Substitutions in a small binder for a CENP-V/GFA domain protein

The target is a CENP-V/GFA domain-containing protein from Aspergillaceae, and the sequence shown may be one domain of it.

Target: MPYTGRCNCTSISITLPAQPERSVACHCLNCKKAGGGSFSINYFINQDDMTIEDPSQAMKIYHDPNTSSGNKIQRHFCSSCGSPLFTLSPKVPGKAYLKAALFDSVSKPESVFFGDKQEEWVSISTA

Starting binder: GLERRLKLFLKRVKYIAEKDGSAPAKEAYRLSKEFVELVRAKKYDEIGEPAARARKQVAKIKNEKLRLEFKKALDRLHDRLVFKYMPAQ

Modelled complex:
Amino acid sequence: MPYTGRCNCTSISITLPAQPERSVACHCLNCKKAGGGSFSINYFINQDDMTIEDPSQAMKIYHDPNTSSGNKIQRHFCSSCGSPLFTLSPKVPGKAYLKAALFDSVSKPESVFFGDKQEEWVSISTA
Amino acid sequence: GLERRLKLFLKRVKYIAEKDGSAPAKEAYRLSKEFVELVRAKKYDEIGEPAARARKQVAKIKNEKLRLEFKKALDRLHDRLVFKYMPAQ
Repeated sequence: MPYTGRCNCTSISITLPAQPERSVACHCLNCKKAGGGSFSINYFINQDDMTIEDPSQAMKIYHDPNTSSGNKIQRHFCSSCGSPLFTLSPKVPGKAYLKAALFDSVSKPESVFFGDKQEEWVSISTA
Repeated sequence: GLERRLKLFLKRVKYIAEKDGSAPAKEAYRLSKEFVELVRAKKYDEIGEPAARARKQVAKIKNEKLRLEFKKALDRLHDRLVFKYMPAQ
């Protein structure tokens, strides 16, 4: 069953062939700043499995050179509404970290990264 | 553990490549072996490149069932390794 997510203004949609079974949580400061929440939830998926519809050409890229992982990250976002969409890393060519918040139903995280940056009042149940 | 998962993965994709018999399936298996050797050496920063090349070969497999089985095996293993060992954000 297709699994479709949209940015807040709905100008961009991203469809996967199916909802991924698991996600990953990240507490790094870059994720918190990019999304405005206390952590991010991401799907690690093949770029070729994403069908992106962006008729208004609203998607833009922020080239983030200074991340907590030390990786140079390309953060894709909607320039119309600011919604983060996905990030690309040179260490995993052909893959993407897709923001699960774009979707109405979100898969449980399998793992948590940068837990030392986790707020003490946040608890995450993993699968 | 991990070594058992790597052995099961190689056994499964070897079977798929032998059953399919095409050049892309054989090359995907060769790249899967390279991927596993890097995992065994704990060179996690290097596993993404052979995984990406393997996926391109898997996409060329004409037999849909075997293509999807190979893709699923590779994706599940690579995703698990990334989730466990490779923060990327």

Every structure and every binding effect described here is computed by a model, and none of it has been measured in an experiment.

Q: The starting design is the first incumbent, and we are deciding which designs to keep. Should the F83L variant of the binder bind the target worse than the incumbent?

A: Yes, much worse, by prediction. Phe83 lies in the binder's fourth helix, where it packs against the target's Val24, Phe44 and Glu110 while its backbone hydrogen-bonds to Ser111. With Leu83 the model finds no placement it can trust, so none of these contacts can be counted on. Leucine is smaller and has no ring, but it is still greasy, and the contacts alone do not explain so large a drop. The starting design stays the incumbent.

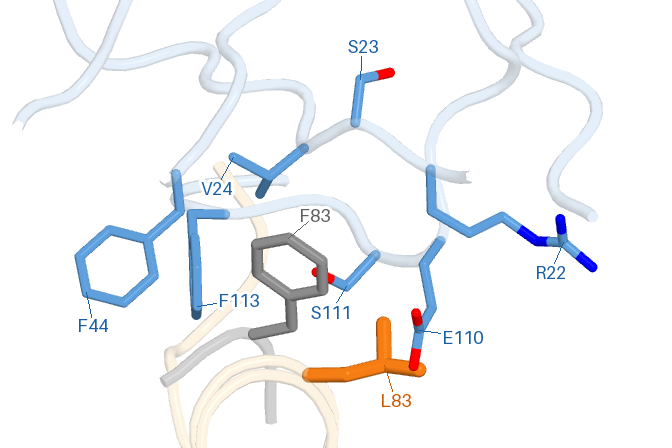
F83L laid onto the earlier design's pose, near target residues Val24, Phe44, Glu110, Ser111 and Phe113, with the old side chain gray, the new one orange and the target blue. Here and below, any dashes link polar atoms that lie close in one sampled model; the text counts only contacts that most of the models share.

Q: Thinking about F83S for the binder. Worth it?

A: Probably not; binding is predicted to fall. The same Phe83 contacts with the target's Val24, Phe44, Glu110 and Ser111 are at stake, and the variant gets no dependable pose. Serine is small and polar, so a likely reason is that it offers little to greasy neighbors such as Val24 and Phe44. The incumbent is unchanged.

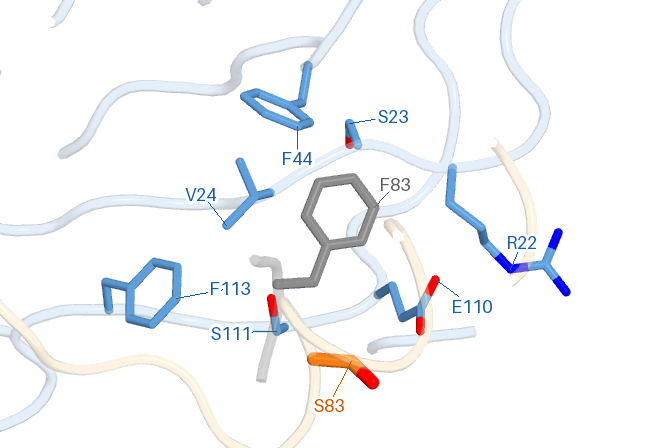
F83S laid onto the earlier design's pose, near target residues Val24, Phe44, Glu110, Ser111 and Phe113.

Q: True or false: G48Y would cost the binder some of its binding to the target.

A: True; a large loss is predicted. Gly48 is in the binder's third helix and makes only slight contact with the target's Lys91 and Pro93. Once Tyr48 is in place, the model is no longer sure how the two proteins meet. Glycine has no side chain and tyrosine has a big one, so crowding is a reasonable inference. The starting design remains the incumbent.

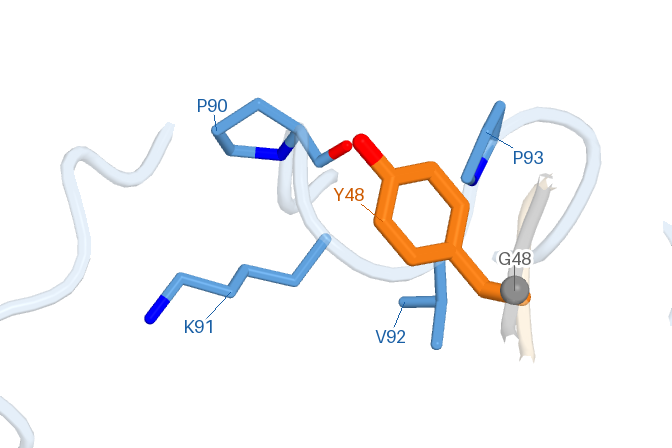
G48Y laid onto the earlier design's pose, near target residues Pro90, Lys91, Val92 and Pro93.

Q: Should the D75R/K84E variant of the binder bind the target worse than the incumbent?

A: Yes, far worse, as modelled. Both residues are in the fourth helix. Asp75 hydrogen-bonds to the target's Asn46 but also sits near Asp49, which carries the same charge; Lys84 just brushes Phe113. The variant yields no pose worth reading contacts from. On charge alone, Arg75 might have suited Asp49, so the contacts do not explain the result, and the two substitutions cannot be told apart. The incumbent stands.

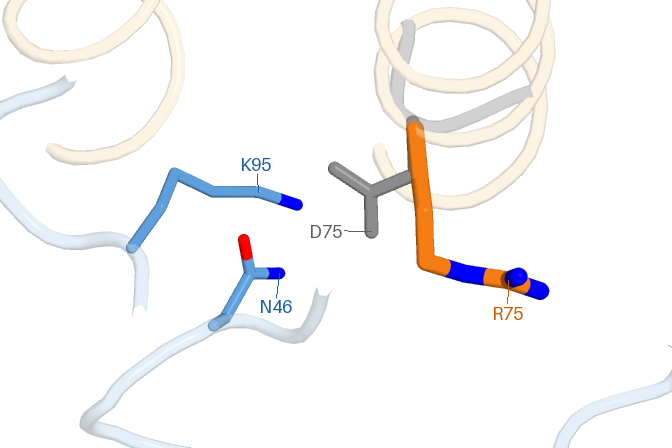
D75R, from the D75R/K84E variant, laid onto the earlier design's pose near target residues Asn46 and Lys95.

Q: Thinking about F83L/A88P for the binder. Worth it?

A: Probably not; a steep fall in binding is predicted. Phe83 has the contacts already described, and Ala88, in the loop after the fourth helix, packs against the target's Tyr97. Neither Leu83 nor Pro88 can be placed with confidence. F83L alone is also predicted to cost a great deal in this same design, so the pair says little about what A88P does. The starting design is kept.

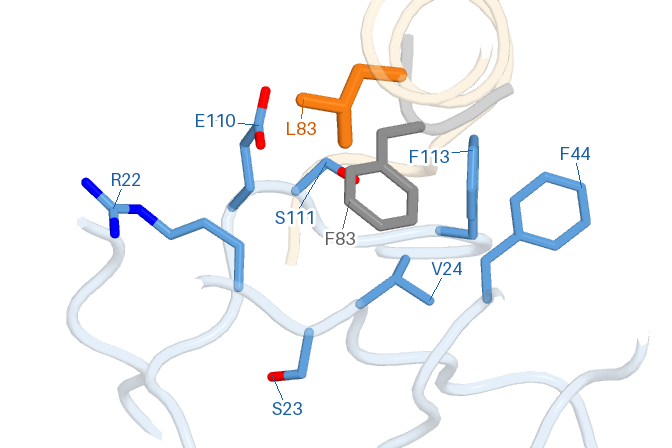
F83L, from the F83L/A88P variant, laid onto the earlier design's pose near target residues Val24, Phe44, Glu110, Ser111 and Phe113.

Q: True or false: E49S/F83Y would cost the binder some of its binding to the target.

A: True; the predicted loss is large. Glu49, in the third helix, has only a glancing contact with the target's Pro93, while Phe83 has its packing and its backbone hydrogen bond to Ser111. The model offers no reliable arrangement for the variant. Tyrosine keeps the ring but adds a polar hydroxyl, which may sit poorly beside Val24 and Phe44; still, this step does not separate F83Y from E49S. The incumbent does not change.

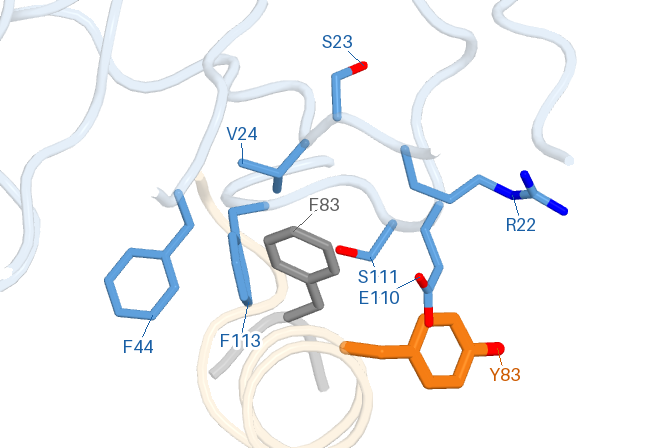
F83Y, from the E49S/F83Y variant, laid onto the earlier design's pose near target residues Val24, Phe44, Glu110, Ser111 and Phe113.

Q: Should the D45Y variant of the binder bind the target worse than the incumbent?

A: Yes, it is expected to bind worse. Asp45, in the third helix, packs against the target's Lys91 and forms a salt bridge with it. Tyr45 has no well-defined position in the model. Tyrosine brings no negative charge to pair with Lys91 and is much larger than aspartate; either could contribute, though this is an inference. The starting design stays in place.

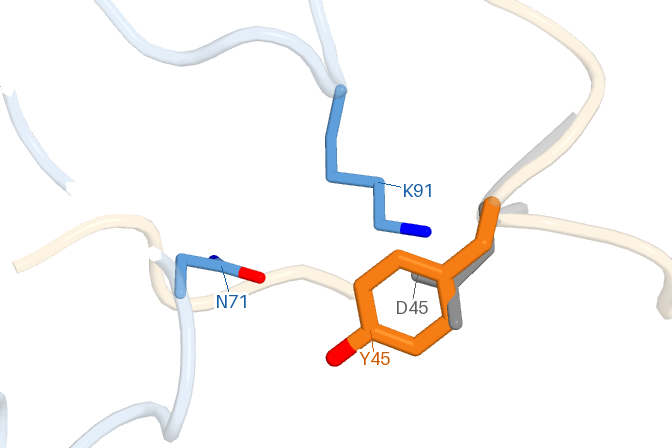
D45Y near target residues Asn71 and Lys91.

Q: Thinking about P87F for the binder. Worth it?

A: Probably not; binding is predicted to drop sharply. Pro87 is in the loop after the fourth helix and packs against the target's Phe113 and Phe114. With Phe87 the predicted complex is too uncertain to give contacts. Phenylalanine is greasy and aromatic like its two neighbors, so its character does not account for the loss, and the contacts give no clear reason. The incumbent holds.

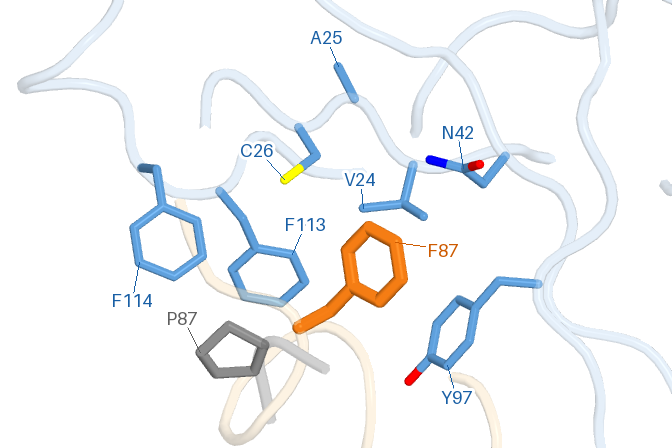
P87F laid onto the earlier design's pose, near target residues Cys26, Asn42, Tyr97, Phe113 and Phe114.

Q: True or false: L81M/P87A would cost the binder some of its binding to the target.

A: True; much of it is lost, according to the model. Leu81, in the fourth helix, has no steady contact with the target, whereas Pro87 packs against Phe113 and Phe114. Neither new residue gets a trustworthy position. Alanine is smaller than proline and offers less surface to the two rings, a possible reason, but L81M came along and its share is unknown. The starting design is still the incumbent.

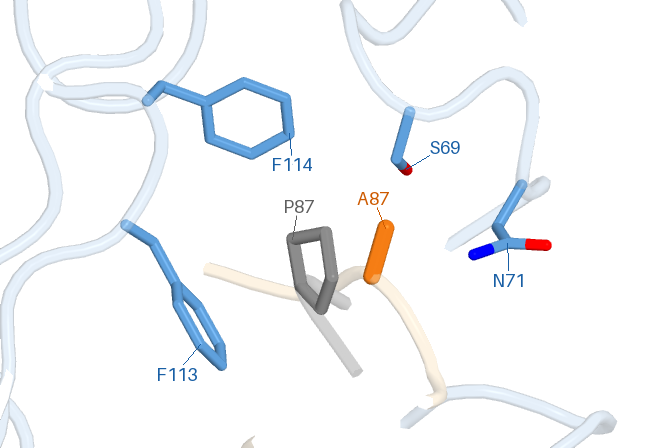
P87A, from the L81M/P87A variant, near target residues Ser69, Asn71, Phe113 and Phe114.

Q: Should the A88T variant of the binder bind the target worse than the incumbent?

A: No, it should bind better, by prediction. Ala88 only packs against the target's Tyr97. Thr88 packs against Lys91, Val92 and Tyr97, hydrogen-bonds to Tyr97, and makes a backbone hydrogen bond to Ser89. Nearby, Phe83 now packs on Ser111 and the backbone of Gln89 hydrogen-bonds to Ser69, while the salt bridges from Asp45 to Lys91 and from Arg80 to Glu110 disappear. Threonine is larger than alanine and has a hydroxyl, which probably suits this mixed patch. The A88T design becomes the incumbent.

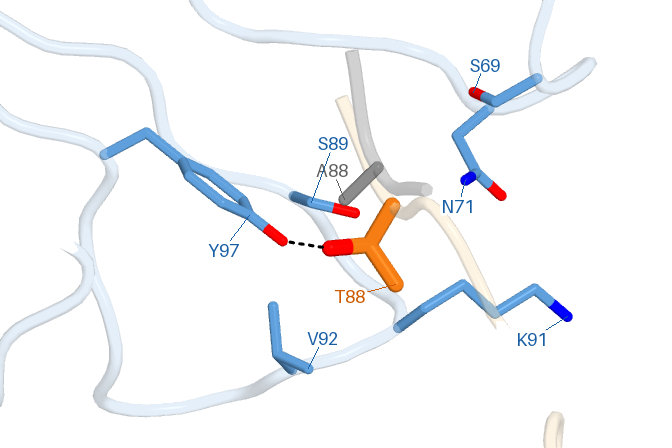
A88T near target residues Ser69, Asn71, Ser89, Lys91, Val92 and Tyr97.

Q: Thinking about P87K for the binder. Worth it?

A: Probably not; a large fall in binding is predicted. In the new incumbent Pro87 still packs against the target's Phe113 and Phe114, and with Lys87 the model loses confidence in the whole arrangement. Lysine is longer and charged, but without a dependable pose the contacts do not show what goes wrong. The A88T design is kept.

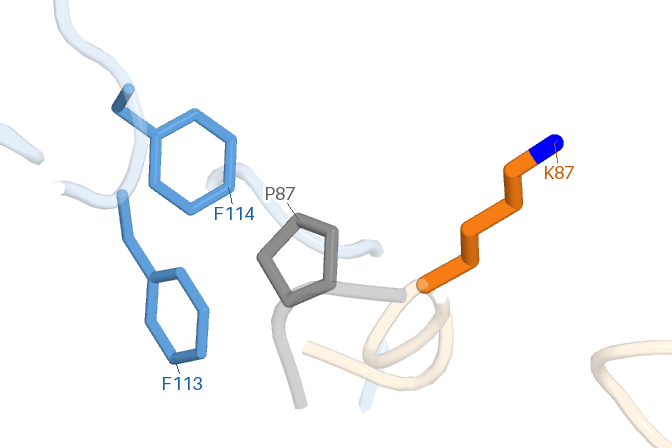
P87K laid onto the earlier design's pose, near target residues Phe113 and Phe114.

Q: True or false: H78E/P87L would cost the binder some of its binding to the target.

A: True; some binding is predicted to be lost. His78, in the fourth helix, packs against the target's Phe44, and Pro87 against Phe113 and Phe114. The variant has no settled pose. A charged glutamate is a poor match for the greasy ring of Phe44, which may be part of the cause, but the two substitutions were made together and the blame cannot be divided. The incumbent stays.

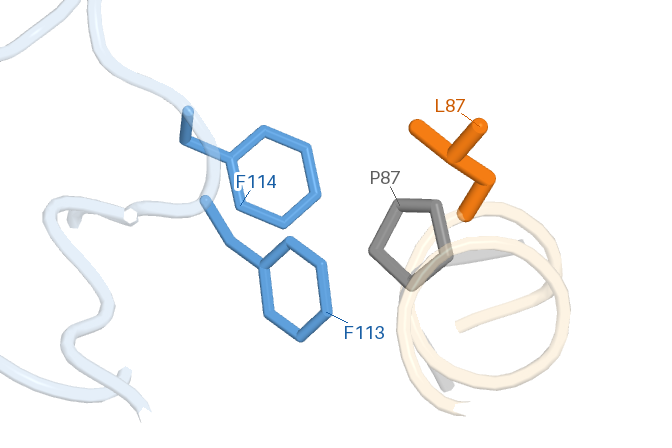
P87L, from the H78E/P87L variant, near target residues Phe113 and Phe114.

Q: Should the V82R variant of the binder bind the target worse than the incumbent?

A: Yes, far worse, as computed. Val82, in the fourth helix, packs against the target's Phe44. Arg82 cannot be placed reliably. Here a compact, greasy side chain gives way to a long, positively charged one, and the likely reason is that such a group does not belong against Phe44. The A88T design remains the incumbent.

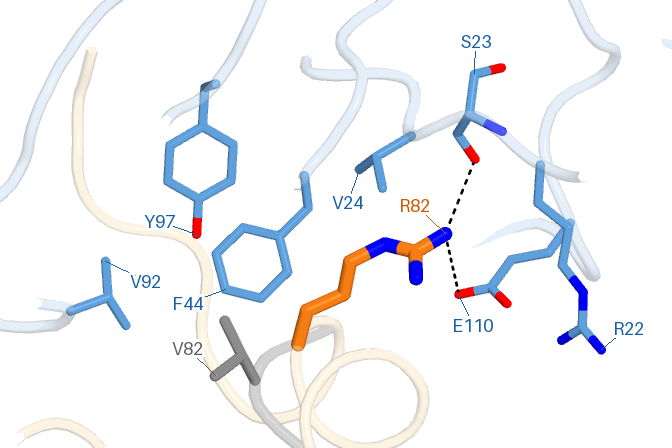
V82R near target residues Val24, Phe44, Val92, Tyr97 and Glu110.

Q: Thinking about L6A/D75T for the binder. Worth it?

A: Probably, yes; a gain in binding is predicted. Residue 6, in the first helix, has no steady contact with the target before or after. Asp75 hydrogen-bonds to Asn46, whereas Thr75 makes only slight contact with Asn46 and Lys95. The listed contacts therefore get thinner while the prediction improves, so they do not explain the gain, and neither substitution can claim it. The design with both becomes the incumbent.

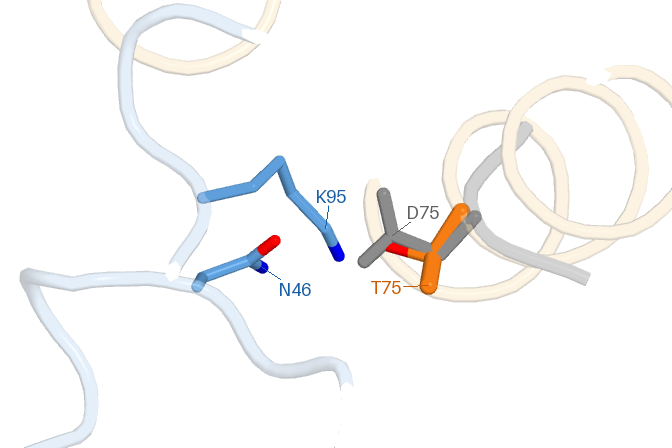
D75T, from the L6A/D75T variant, near target residues Asn46 and Lys95.

Q: True or false: D45E would cost the binder some of its binding to the target.

A: False; binding is predicted to be retained, at about the same level. In this incumbent Asp45 has only slight contact with the target's Lys91, while Glu45 forms a salt bridge with it. Glutamate has the same charge on a longer side chain, which probably helps it reach. The extra salt bridge brings no clear predicted benefit, so D45E is not carried forward.

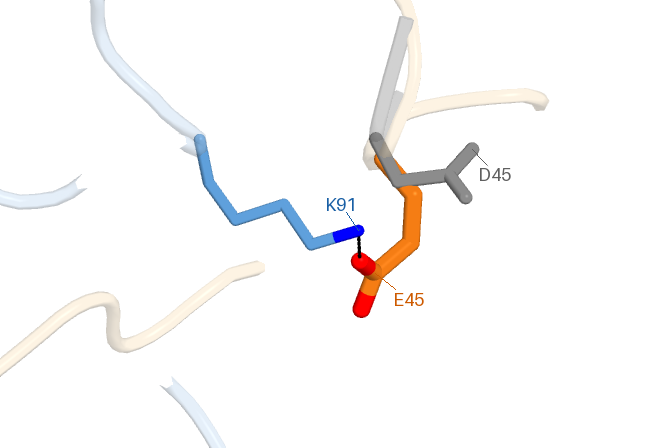
D45E near target residue Lys91.

Q: Should the F83L variant of the binder, now built on the L6A/D75T/A88T design, bind the target worse than the incumbent?

A: No, it should bind better, by prediction. Phe83 packs against the target's Phe44, Ser111 and Phe113; Leu83 packs against Val24, Phe44 and Phe113. Thr75 also gains a hydrogen bond to Asn46, the backbone of Thr88 gains one to Asn71, and Arg55 no longer sits close to the like-charged Lys95. Leucine's greasy side chain fits its greasy neighbors. The same substitution is predicted to fail badly in the starting design, so its value seems to depend on the rest of the binder. It joins the incumbent.

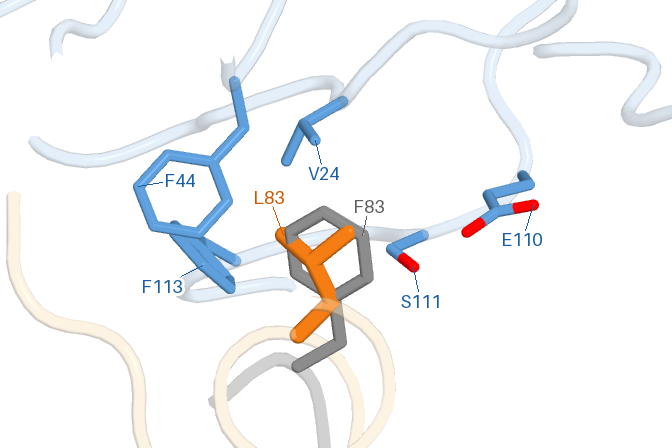
F83L near target residues Val24, Phe44, Glu110, Ser111 and Phe113.

Q: Thinking about E37A/P87K for the binder. Worth it?

A: Probably, yes; binding is predicted to improve. Residue 37, in the second helix, has no steady contact with the target either way. Pro87 packs against Phe113 and Phe114; Lys87 keeps only Phe114 but adds a backbone hydrogen bond to Asn71. Thr88 now packs on Tyr97 rather than Lys91. That new hydrogen bond may help. P87K alone is predicted to do badly earlier, but the incumbent has since changed too, so E37A cannot be given the credit. Both substitutions are carried forward.

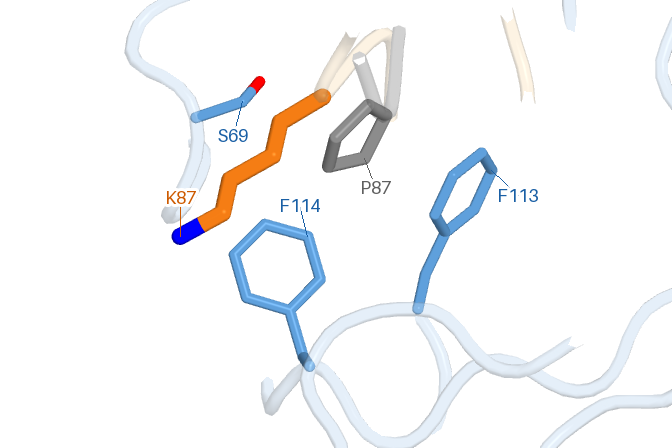
P87K, from the E37A/P87K variant, near target residues Ser69, Phe113 and Phe114.

Q: True or false: A59L/H78F would cost the binder some of its binding to the target.

A: False; it is predicted to gain binding. Ala59, in the third helix, has no steady contact with the target, and Leu59 packs against Asp48. His78 packs against Phe44 and Lys95; Phe78 keeps both and adds Val92. Lys71 gains a salt bridge with Asp48, and Thr88 packs on Lys91 again instead of Tyr97, while Met86 lets go of Lys91. A greasy aromatic ring plausibly suits Phe44 and Val92, though the two substitutions are not separated. This design becomes the incumbent.

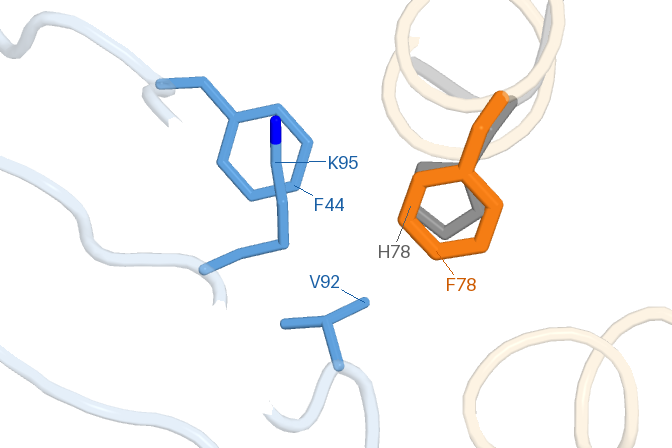
H78F, from the A59L/H78F variant, near target residues Phe44, Val92 and Lys95.

The A59L/H78F step gives the best design overall, with a large predicted gain over the starting binder. It carries L6A, E37A, A59L, D75T, H78F, F83L, P87K and A88T.

Final binder: GLERRAKLFLKRVKYIAEKDGSAPAKEAYRLSKEFVALVRAKKYDEIGEPAARARKQVLKIKNEKLRLEFKKALTRLFDRLVLKYMKTQ

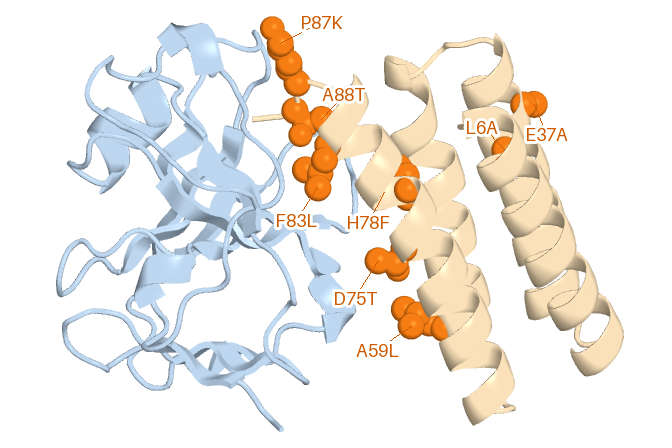
The whole final complex, with the target pale blue, the binder pale orange and the side chains that differ from the start shown as orange spheres.

What does this target want from a binder? The predictions favor a greasy face on the fourth helix, set against the target's Val24, Phe44, Val92 and Phe113. Position 82 should stay compact and greasy, since arginine there is predicted to be very costly. Position 83 also wants a greasy side chain: phenylalanine serves the early design and leucine the later one, while serine is predicted to weaken binding. Position 78 appears to favor phenylalanine over glutamate, although both were tried only alongside other substitutions.

In the loop that follows, threonine at position 88 has the clearest support, because it was tested alone and can both pack and hydrogen-bond. Position 87 depends on its surroundings. Lysine is predicted to hurt in one design and appears in a better one later, so it is worth retesting as the rest of the binder changes.

Around the edges, polar and charged partners take over. In the final model Lys71 pairs with the target's Asp48 and Asp49, Asp79 pairs with Lys95, and Arg55 and Thr75 hydrogen-bond to Asn46. Lys71, Asp79 and Arg55 were never varied, so their importance is inferred from contacts alone. At position 45 either acidic residue is predicted to do equally well, and tyrosine worse.

The predictions advise against bulk at Gly48 and against charge facing Phe44. They also advise against judging a substitution by its contact list alone, or by a single trial in one design.